# Tuning a minibinder against beta-phosphoglucomutase

On beta-phosphoglucomutase from Breznakia, a 63-residue minibinder covers a mostly helical surface where isoleucines and leucines lie among charged and polar side chains. All structures and changes in binding described here are computed, not measured.

Target: MAIIFDFNGTMFDDAKYHDFAWKKISTELRGYPLSEDELKQHIHGKTNEKIISYLIDTDFETNKIISLKKEQLYRELVKKEEAGELVDGLREFLDYLKEQNIPITIASASIKENIDFFYSFFNLETWFKKEDIVFDDGTHKNKITMFKKAADHMGVNIKDCIVFEDSISGIKYAKEAGCTQIIGIHKTLSISDAVLTIRDFKDQRIYTLIKEENTI

Starting binder: MKNLTRKEFLKLLKYVEKNFGLSNSIVRFIIDFFSEGDEAFKHLTEWIISKFKRKGFDYKDYL

In silico complex, binder last:
Amino acid sequence: MAIIFDFNGTMFDDAKYHDFAWKKISTELRGYPLSEDELKQHIHGKTNEKIISYLIDTDFETNKIISLKKEQLYRELVKKEEAGELVDGLREFLDYLKEQNIPITIASASIKENIDFFYSFFNLETWFKKEDIVFDDGTHKNKITMFKKAADHMGVNIKDCIVFEDSISGIKYAKEAGCTQIIGIHKTLSISDAVLTIRDFKDQRIYTLIKEENTI
Amino acid sequence: MKNLTRKEFLKLLKYVEKNFGLSNSIVRFIIDFFSEGDEAFKHLTEWIISKFKRKGFDYKDYL
């Protein structure tokens, strides 16, 4: 048994930093910030490529440059706040998994620069091997191959992994990759394809699930 | 590939703006990003070289 964590929205509740970064990018490109309606309709749940295509008509290479600047702004906002904390109860859960010798890694749609930043900023070396972390290196069409690669890094099949995810698309891709035990993390609603949905990592049901896997 | 100086980048950008049809908002965005540090500049160097290559040009001819 092994565990794969998504990062953004799962380990780190960072939506406000992304929203602020996109508002600033909109002002730079269009001359005005995104409205709340635009955030809901055109930003949330969309890839950087699609968001930028909504904001401005441009070519692929320029879209990528805009994407890189947005991620740099995001990292600067997180760093400036100093208040960026992992989701409640996560550090304790990670300590427990380490004590149980349960293999863990991260599969993230984020770029290498973000992963390097998070690894240092949150002291992820305490629990994670940097070389095991899967990120968007330009070789993945979607998260299906990322989840499979994350399992391979731990020497297991994805069917024997537990996946933590906060997004409908991430849960769908984990299921399509062959994962049968997907735990959703969401503040307000359960996520339909998850076997369990938690608000944060203080929910004792995750400990019960891990113990059941180890005793059976 | 080879590094550009910041002066060389700006010369190429001016050529791109005038001849390849880059919008004013993109140009201002690029100039703002250009000012943010060496990592941003490395990405911008690759980007501008790609702009010339896509048009069938060698950027070195325009330095």
């Amino acid at each position: 048994m092994a565990i794969i964590f998504d990062f953004n929205g799962t380990m780190f509740d960072d939506a406000k930093y992304h929203d602020f970064a996109w508002k600033k990018i909109s002002t730079e490109l269009r001359g005005y910030p995104l409205s709340e309606d635009e955030l809901k309709q055109h930003i949330h749940g969309k890839t950087n490529e699609k968001i930028i295509s909504y904001l401005i008509d441009t070519d692929f290479e320029t879209n990528k440059i805009i994407s890189l600047k947005k991620e740099q702004l995001y990292r600067e906002l997180v760093k400036k706040e100093e208040a960026g904390e992992l989701v409640d109860g996560l550090r304790e859960f990670l300590d427990y998994l380490k004590e149980q010798n349960i293999p863990i890694t991260i599969a993230s749609a984020s770029i290498k620069e973000n992963i390097d930043f998070f690894y240092s900023f949150f002291n992820l070396e305490t629990w994670f091997k940097k070389e095991d972390i899967v990120f968007d290196d330009g070789t993945h069409k979607n998260k299906i191959t990322m989840f499979k690669k994350a399992a391979d890094h731990m020497g297991v099949n994805i069917k024997d992994c537990i996946v933590f995810e906060d997004s409908i698309s991430g849960i769908k891709y984990a299921k399509e990759a062959g994962c049968t035990q997907i735990i959703g993390i969401h503040k307000t609603l359960s996520i339909s394809d998850a076997v369990l949905t938690i608000r944060d990592f203080k929910d004792q049901r995750i400990y019960t699930l891990i113990k059941e896997e180890n005793t059976i | 590939m080879k590094n550009l100086t910041r002066k060389e980048f700006l010369k190429l950008l001016k050529y791109v703006e005038k001849n390849f049809g880059l919008s004013n908002s993109i140009v201002r965005f690029i100039i703002d990003f250009f000012s943010e540090g060496d990592e941003a500049f490395k990405h911008l160097t690759e980007w501008i070289i790609s702009k010339f290559k896509r048009k069938g040009f060698d950027y070195k001819d325009y330095l």

The binder's second and third helices face this surface. Each variant is built from, and compared with, the parent sequence, meaning the best design so far.

## 1. I30K+L44M

For I30K+L44M, predicted binding is far lower. In the parent sequence, I30 on helix 2 grazes target I65, and L44 on helix 3 rests against it. The variant cannot be placed reliably. A charge beside this nonpolar spot may be costly, but either change could be responsible.

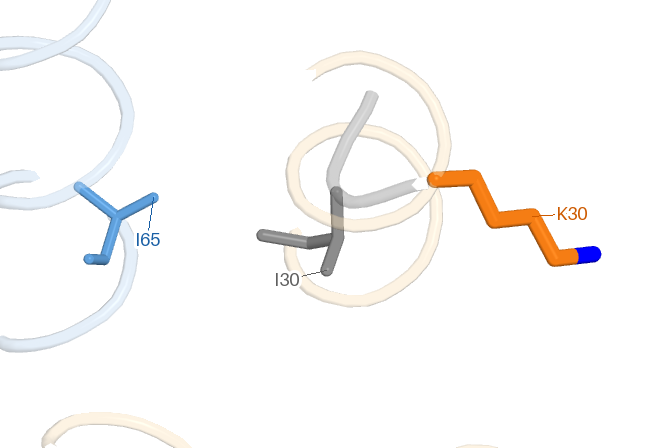
I30K overlaid on the earlier pose near target I65, with the old side chain gray, the new one orange and target residues blue. These views use one predicted model apiece and draw its polar contacts as dashes; the discussion ignores those that don't recur across predictions.

## 2. E36K+R54Y

The computed verdict on E36K+R54Y is sharply reduced binding. Binder E36 on helix 2 pairs with target K69 and hydrogen-bonds to Q72, while binder R54 on helix 3 pairs with target E61. Both charge matches are removed, which may explain why no dependable pose emerges.

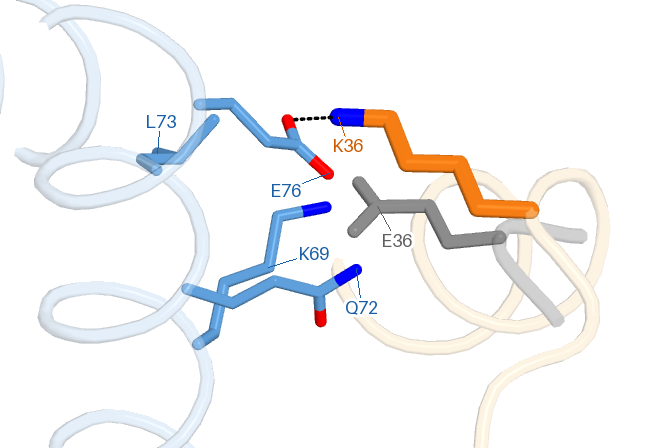
E36K with target K69, Q72, L73 and E76.

## 3. F33W+F57L

Due to F33W+F57L, the modelled interaction is reinforced. On helix 2, tryptophan keeps phenylalanine's contacts with target I65, L68 and K69 and also reaches Q72, adding a hydrogen bond that a phenyl ring cannot offer. Binder loop position 57 has no lasting contact, so F33W is the likelier cause. Both changes carry forward.

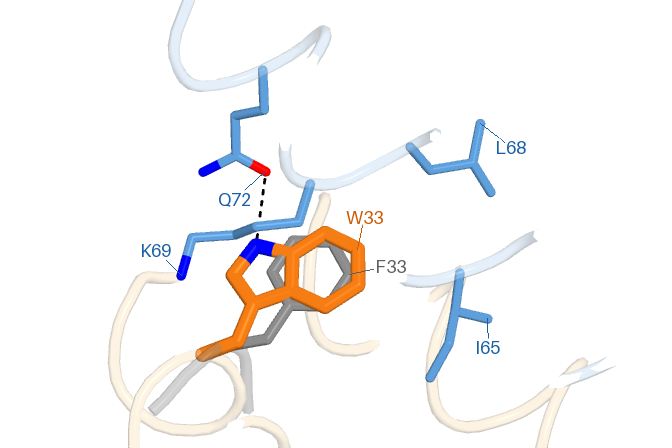
F33W with target I65, L68, K69 and Q72.

## 4. I31Q+K51L

For I31Q+K51L, expected binding is higher. On helix 3, position 51 trades a salt bridge with target D59 for packing against E61, perhaps along that glutamate's carbon stem. Binder position 31 makes no sustained contact before or after. Both changes join the parent sequence.

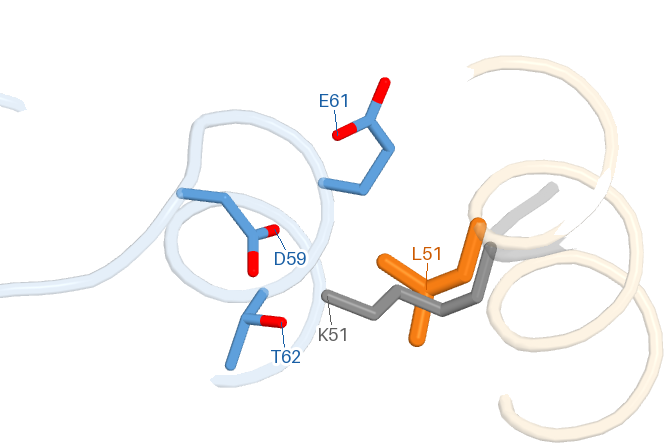
K51L with target D59, E61 and T62.

## 5. H43I+S50A

The predicted verdict on H43I+S50A is improved binding, and both helix 3 changes stay. Alanine settles against target E61, which serine only brushes. Isoleucine, however, merely skims target I65 and L68, where histidine leans on L68. Binder W33 also loses packing with target L68 and Q72, and binder E39 loses a salt bridge to target R75. The contacts do not readily explain the gain.

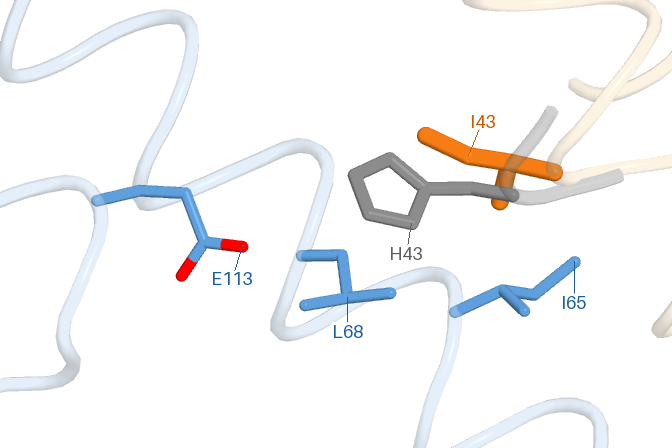
H43I with target I65, L68 and E113.

## 6. I26V+T45I

With I26V+T45I, the computed interaction is essentially undisturbed, and the parent sequence stands. On helix 2, the shorter valine keeps target I56 but lets go of T58 and T62, apparently at little cost. Binder position 45 stays out of the interface.

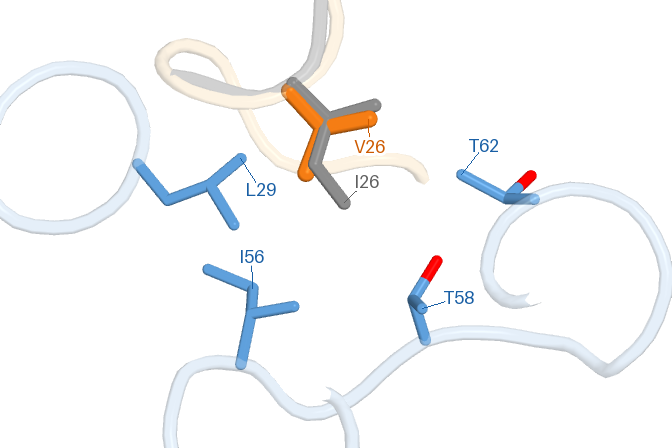
I26V with target L29, I56, T58 and T62.

## 7. S35A+A40P

For S35A+A40P, predicted binding is about steady. Neither original residue holds on to the target. The proline in helix 3 just reaches target Q72, and binder W33 regains target L68, without evident benefit. Neither change is kept.

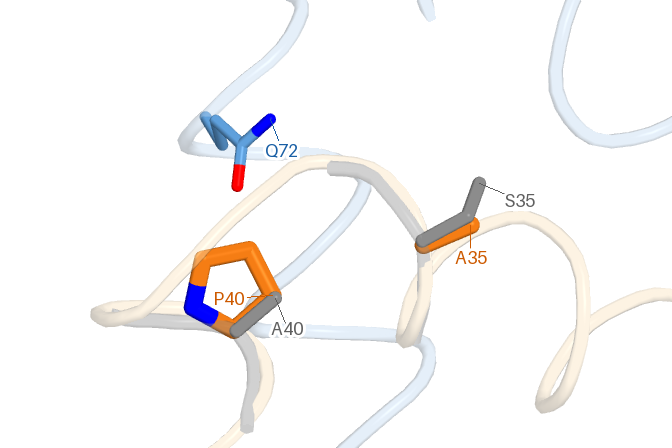
A40P and S35A with target Q72.

## 8. R54K+K60R

The modelled verdict on R54K+K60R is roughly unchanged binding, so neither is adopted. Binder R54 lies against target F60 and forms a salt bridge with E61, whereas lysine only grazes both. Binder loop position 60 remains uninvolved. That bridge seems dispensable here.

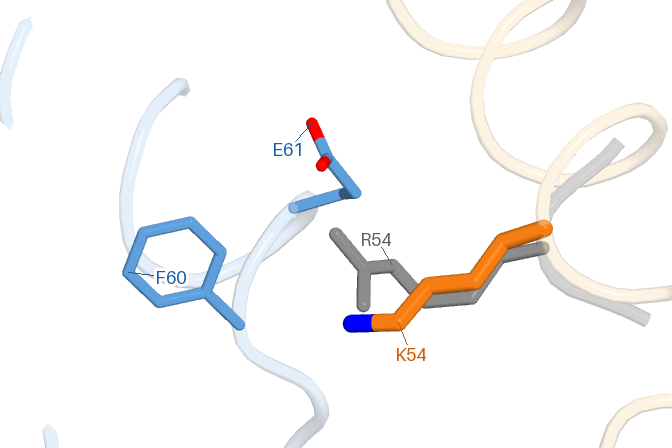
R54K with target F60 and E61.

## 9. E36I+A50M

Due to E36I+A50M, the predicted interaction is undermined. Isoleucine forfeits the salt bridge to target K69 and the hydrogen bond to Q72, while methionine keeps alanine's contact with target E61. The polar losses probably outweigh the contacts gained by binder E39 and I43.

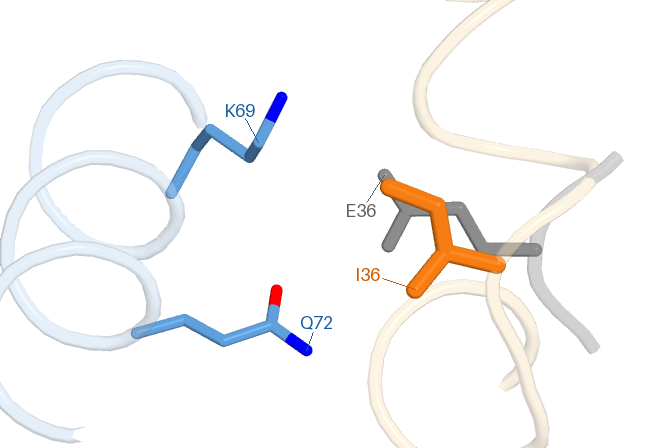
E36I with target K69 and Q72.

## 10. L22M+I30T

For L22M+I30T, computed binding stays about level. Binder loop residue 22 moves from light contact with target T58, D59 and T62 to rest on I65, which binder position 30 still skims. The binder shifts, and gains at its F29 and W33 may offset losses at S25 and I26. The parent sequence remains.

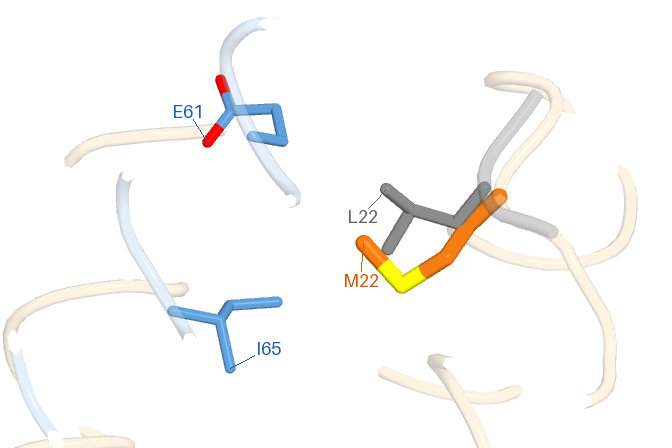
L22M with target E61 and I65, the old binder overlaid on the new pose.

## 11. F29H+E36H

The predicted verdict on F29H+E36H is greatly reduced binding. On helix 2, F29 nestles among target I25, E28, L29, I66 and K69. Histidine is probably too polar for that site, and at binder position 36 it lacks the negative charge that complements target K69. No trustworthy pose remains.

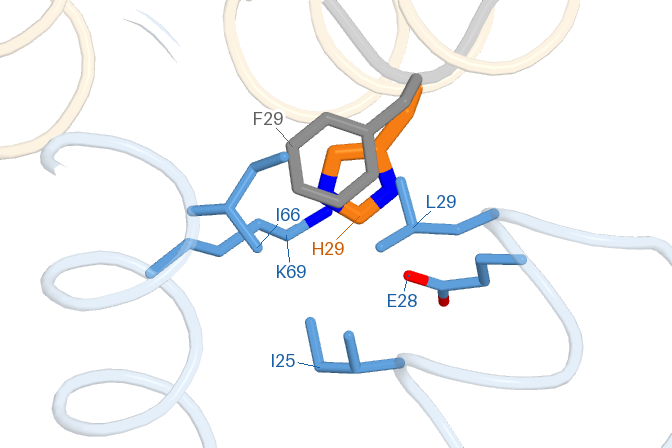
F29H with target I25, E28, L29, I66 and K69.

## 12. W33F+R54K

Due to W33F+R54K, the modelled interaction is severely undermined. Phenylalanine keeps target K69 but loses I65, lysine hardly reaches target F60 and E61, and binder E36 loses its hydrogen bond to target Q72. Since variant 8 tolerates R54K, the smaller ring is the main suspect.

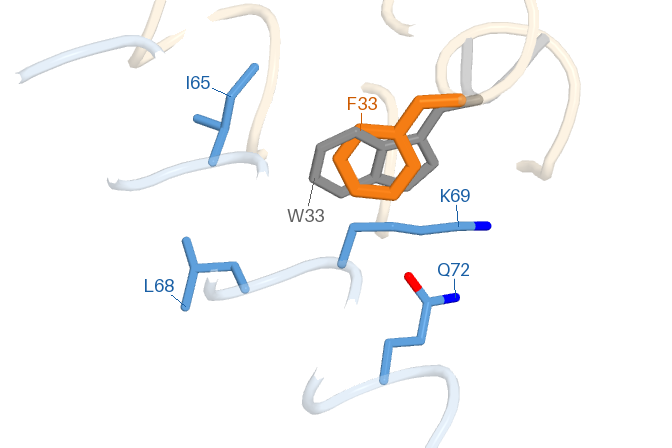
W33F with target I65, L68, K69 and Q72.

## 13. E36F+R54Q

For E36F+R54Q, expected binding is lower. Phenylalanine lies against target K69 but cannot replace glutamate's polar bonds, and glutamine only brushes target D59 and E61. Extra packing by binder I30, W33 and I43 apparently fails to make up for the lost salt bridges.

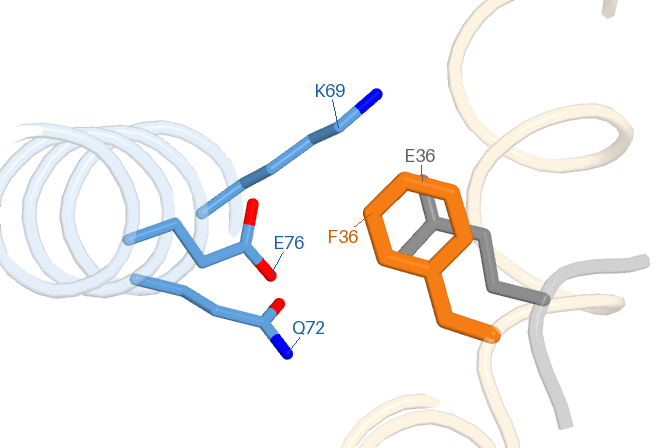
E36F with target K69, Q72 and E76.

## 14. I26S+F29V

The computed verdict on I26S+F29V is much reduced binding. Serine swaps isoleucine's packing for hydrogen bonds to target T62. Valine leaves phenylalanine's site around target I25, L29 and I66 for I65, and the binder shifts. Nonpolar bulk here seems to anchor helix 2.

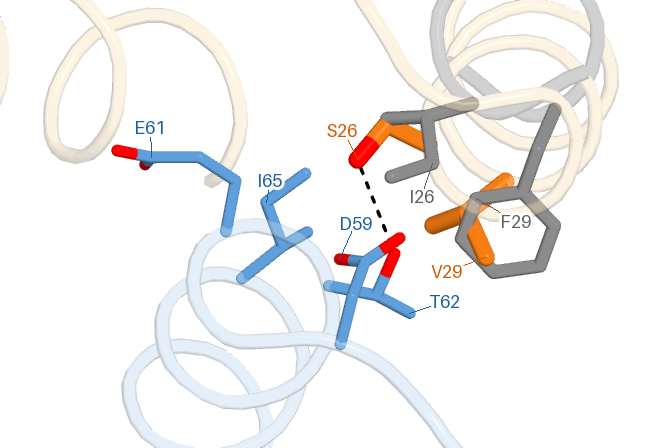
F29V and I26S with target D59, E61, T62 and I65, the old binder overlaid on the new pose.

## 15. W47F+R54K

Due to W47F+R54K, the predicted interaction is undermined. On helix 3, phenylalanine still covers target E61 and I65, but meets T62 without tryptophan's hydrogen bond. Lysine retains the salt bridge to target E61 this time, making W47F the likelier cause.

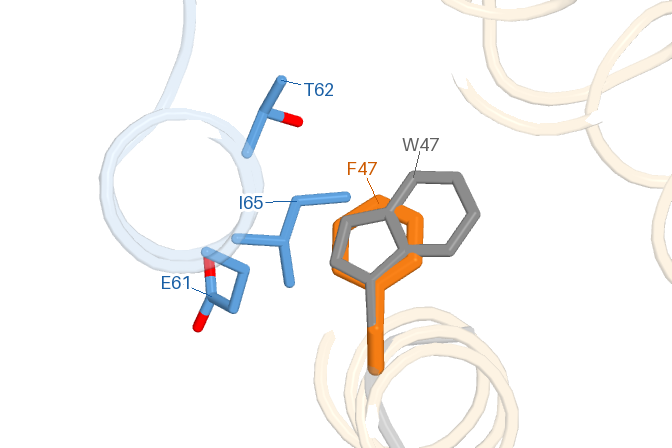
W47F with target E61, T62 and I65.

## What this target wants

The best design is variant 5, which carries I31Q+F33W+H43I+S50A+K51L+F57L. It is predicted to bind far better than the start, with a confidently modelled interface.

Final binder: MKNLTRKEFLKLLKYVEKNFGLSNSIVRFIQDWFSEGDEAFKILTEWIIALFKRKGLDYKDYL

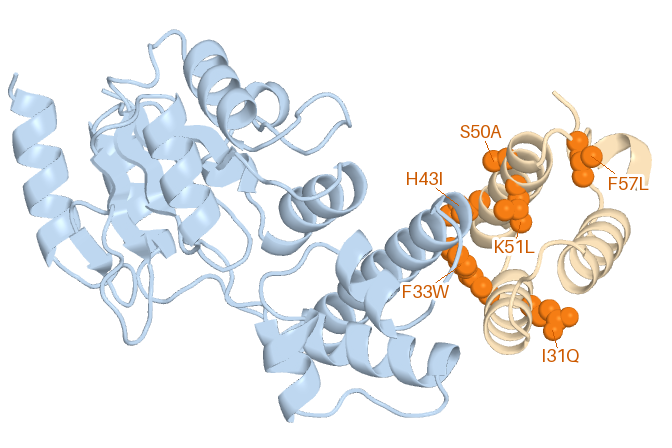
The final complex, with the target pale blue, the binder pale orange and changed side chains as orange spheres.

Because the changes come in pairs, individual roles are inferred. On binder helix 2, the predictions favor isoleucine or valine at 26 against target I56, phenylalanine at 29 among target I25, L29 and I66, tryptophan at 33 over target I65 and K69, and glutamate at 36 facing target K69 and Q72.

On binder helix 3, they favor tryptophan at 47, hydrogen-bonded to target T62, with alanine at 50, leucine at 51 and arginine or lysine at 54 near target E61. They argue against shrinking the binder's interface aromatics, removing its negative charge at 36, or placing lysine at 30 beside target I65.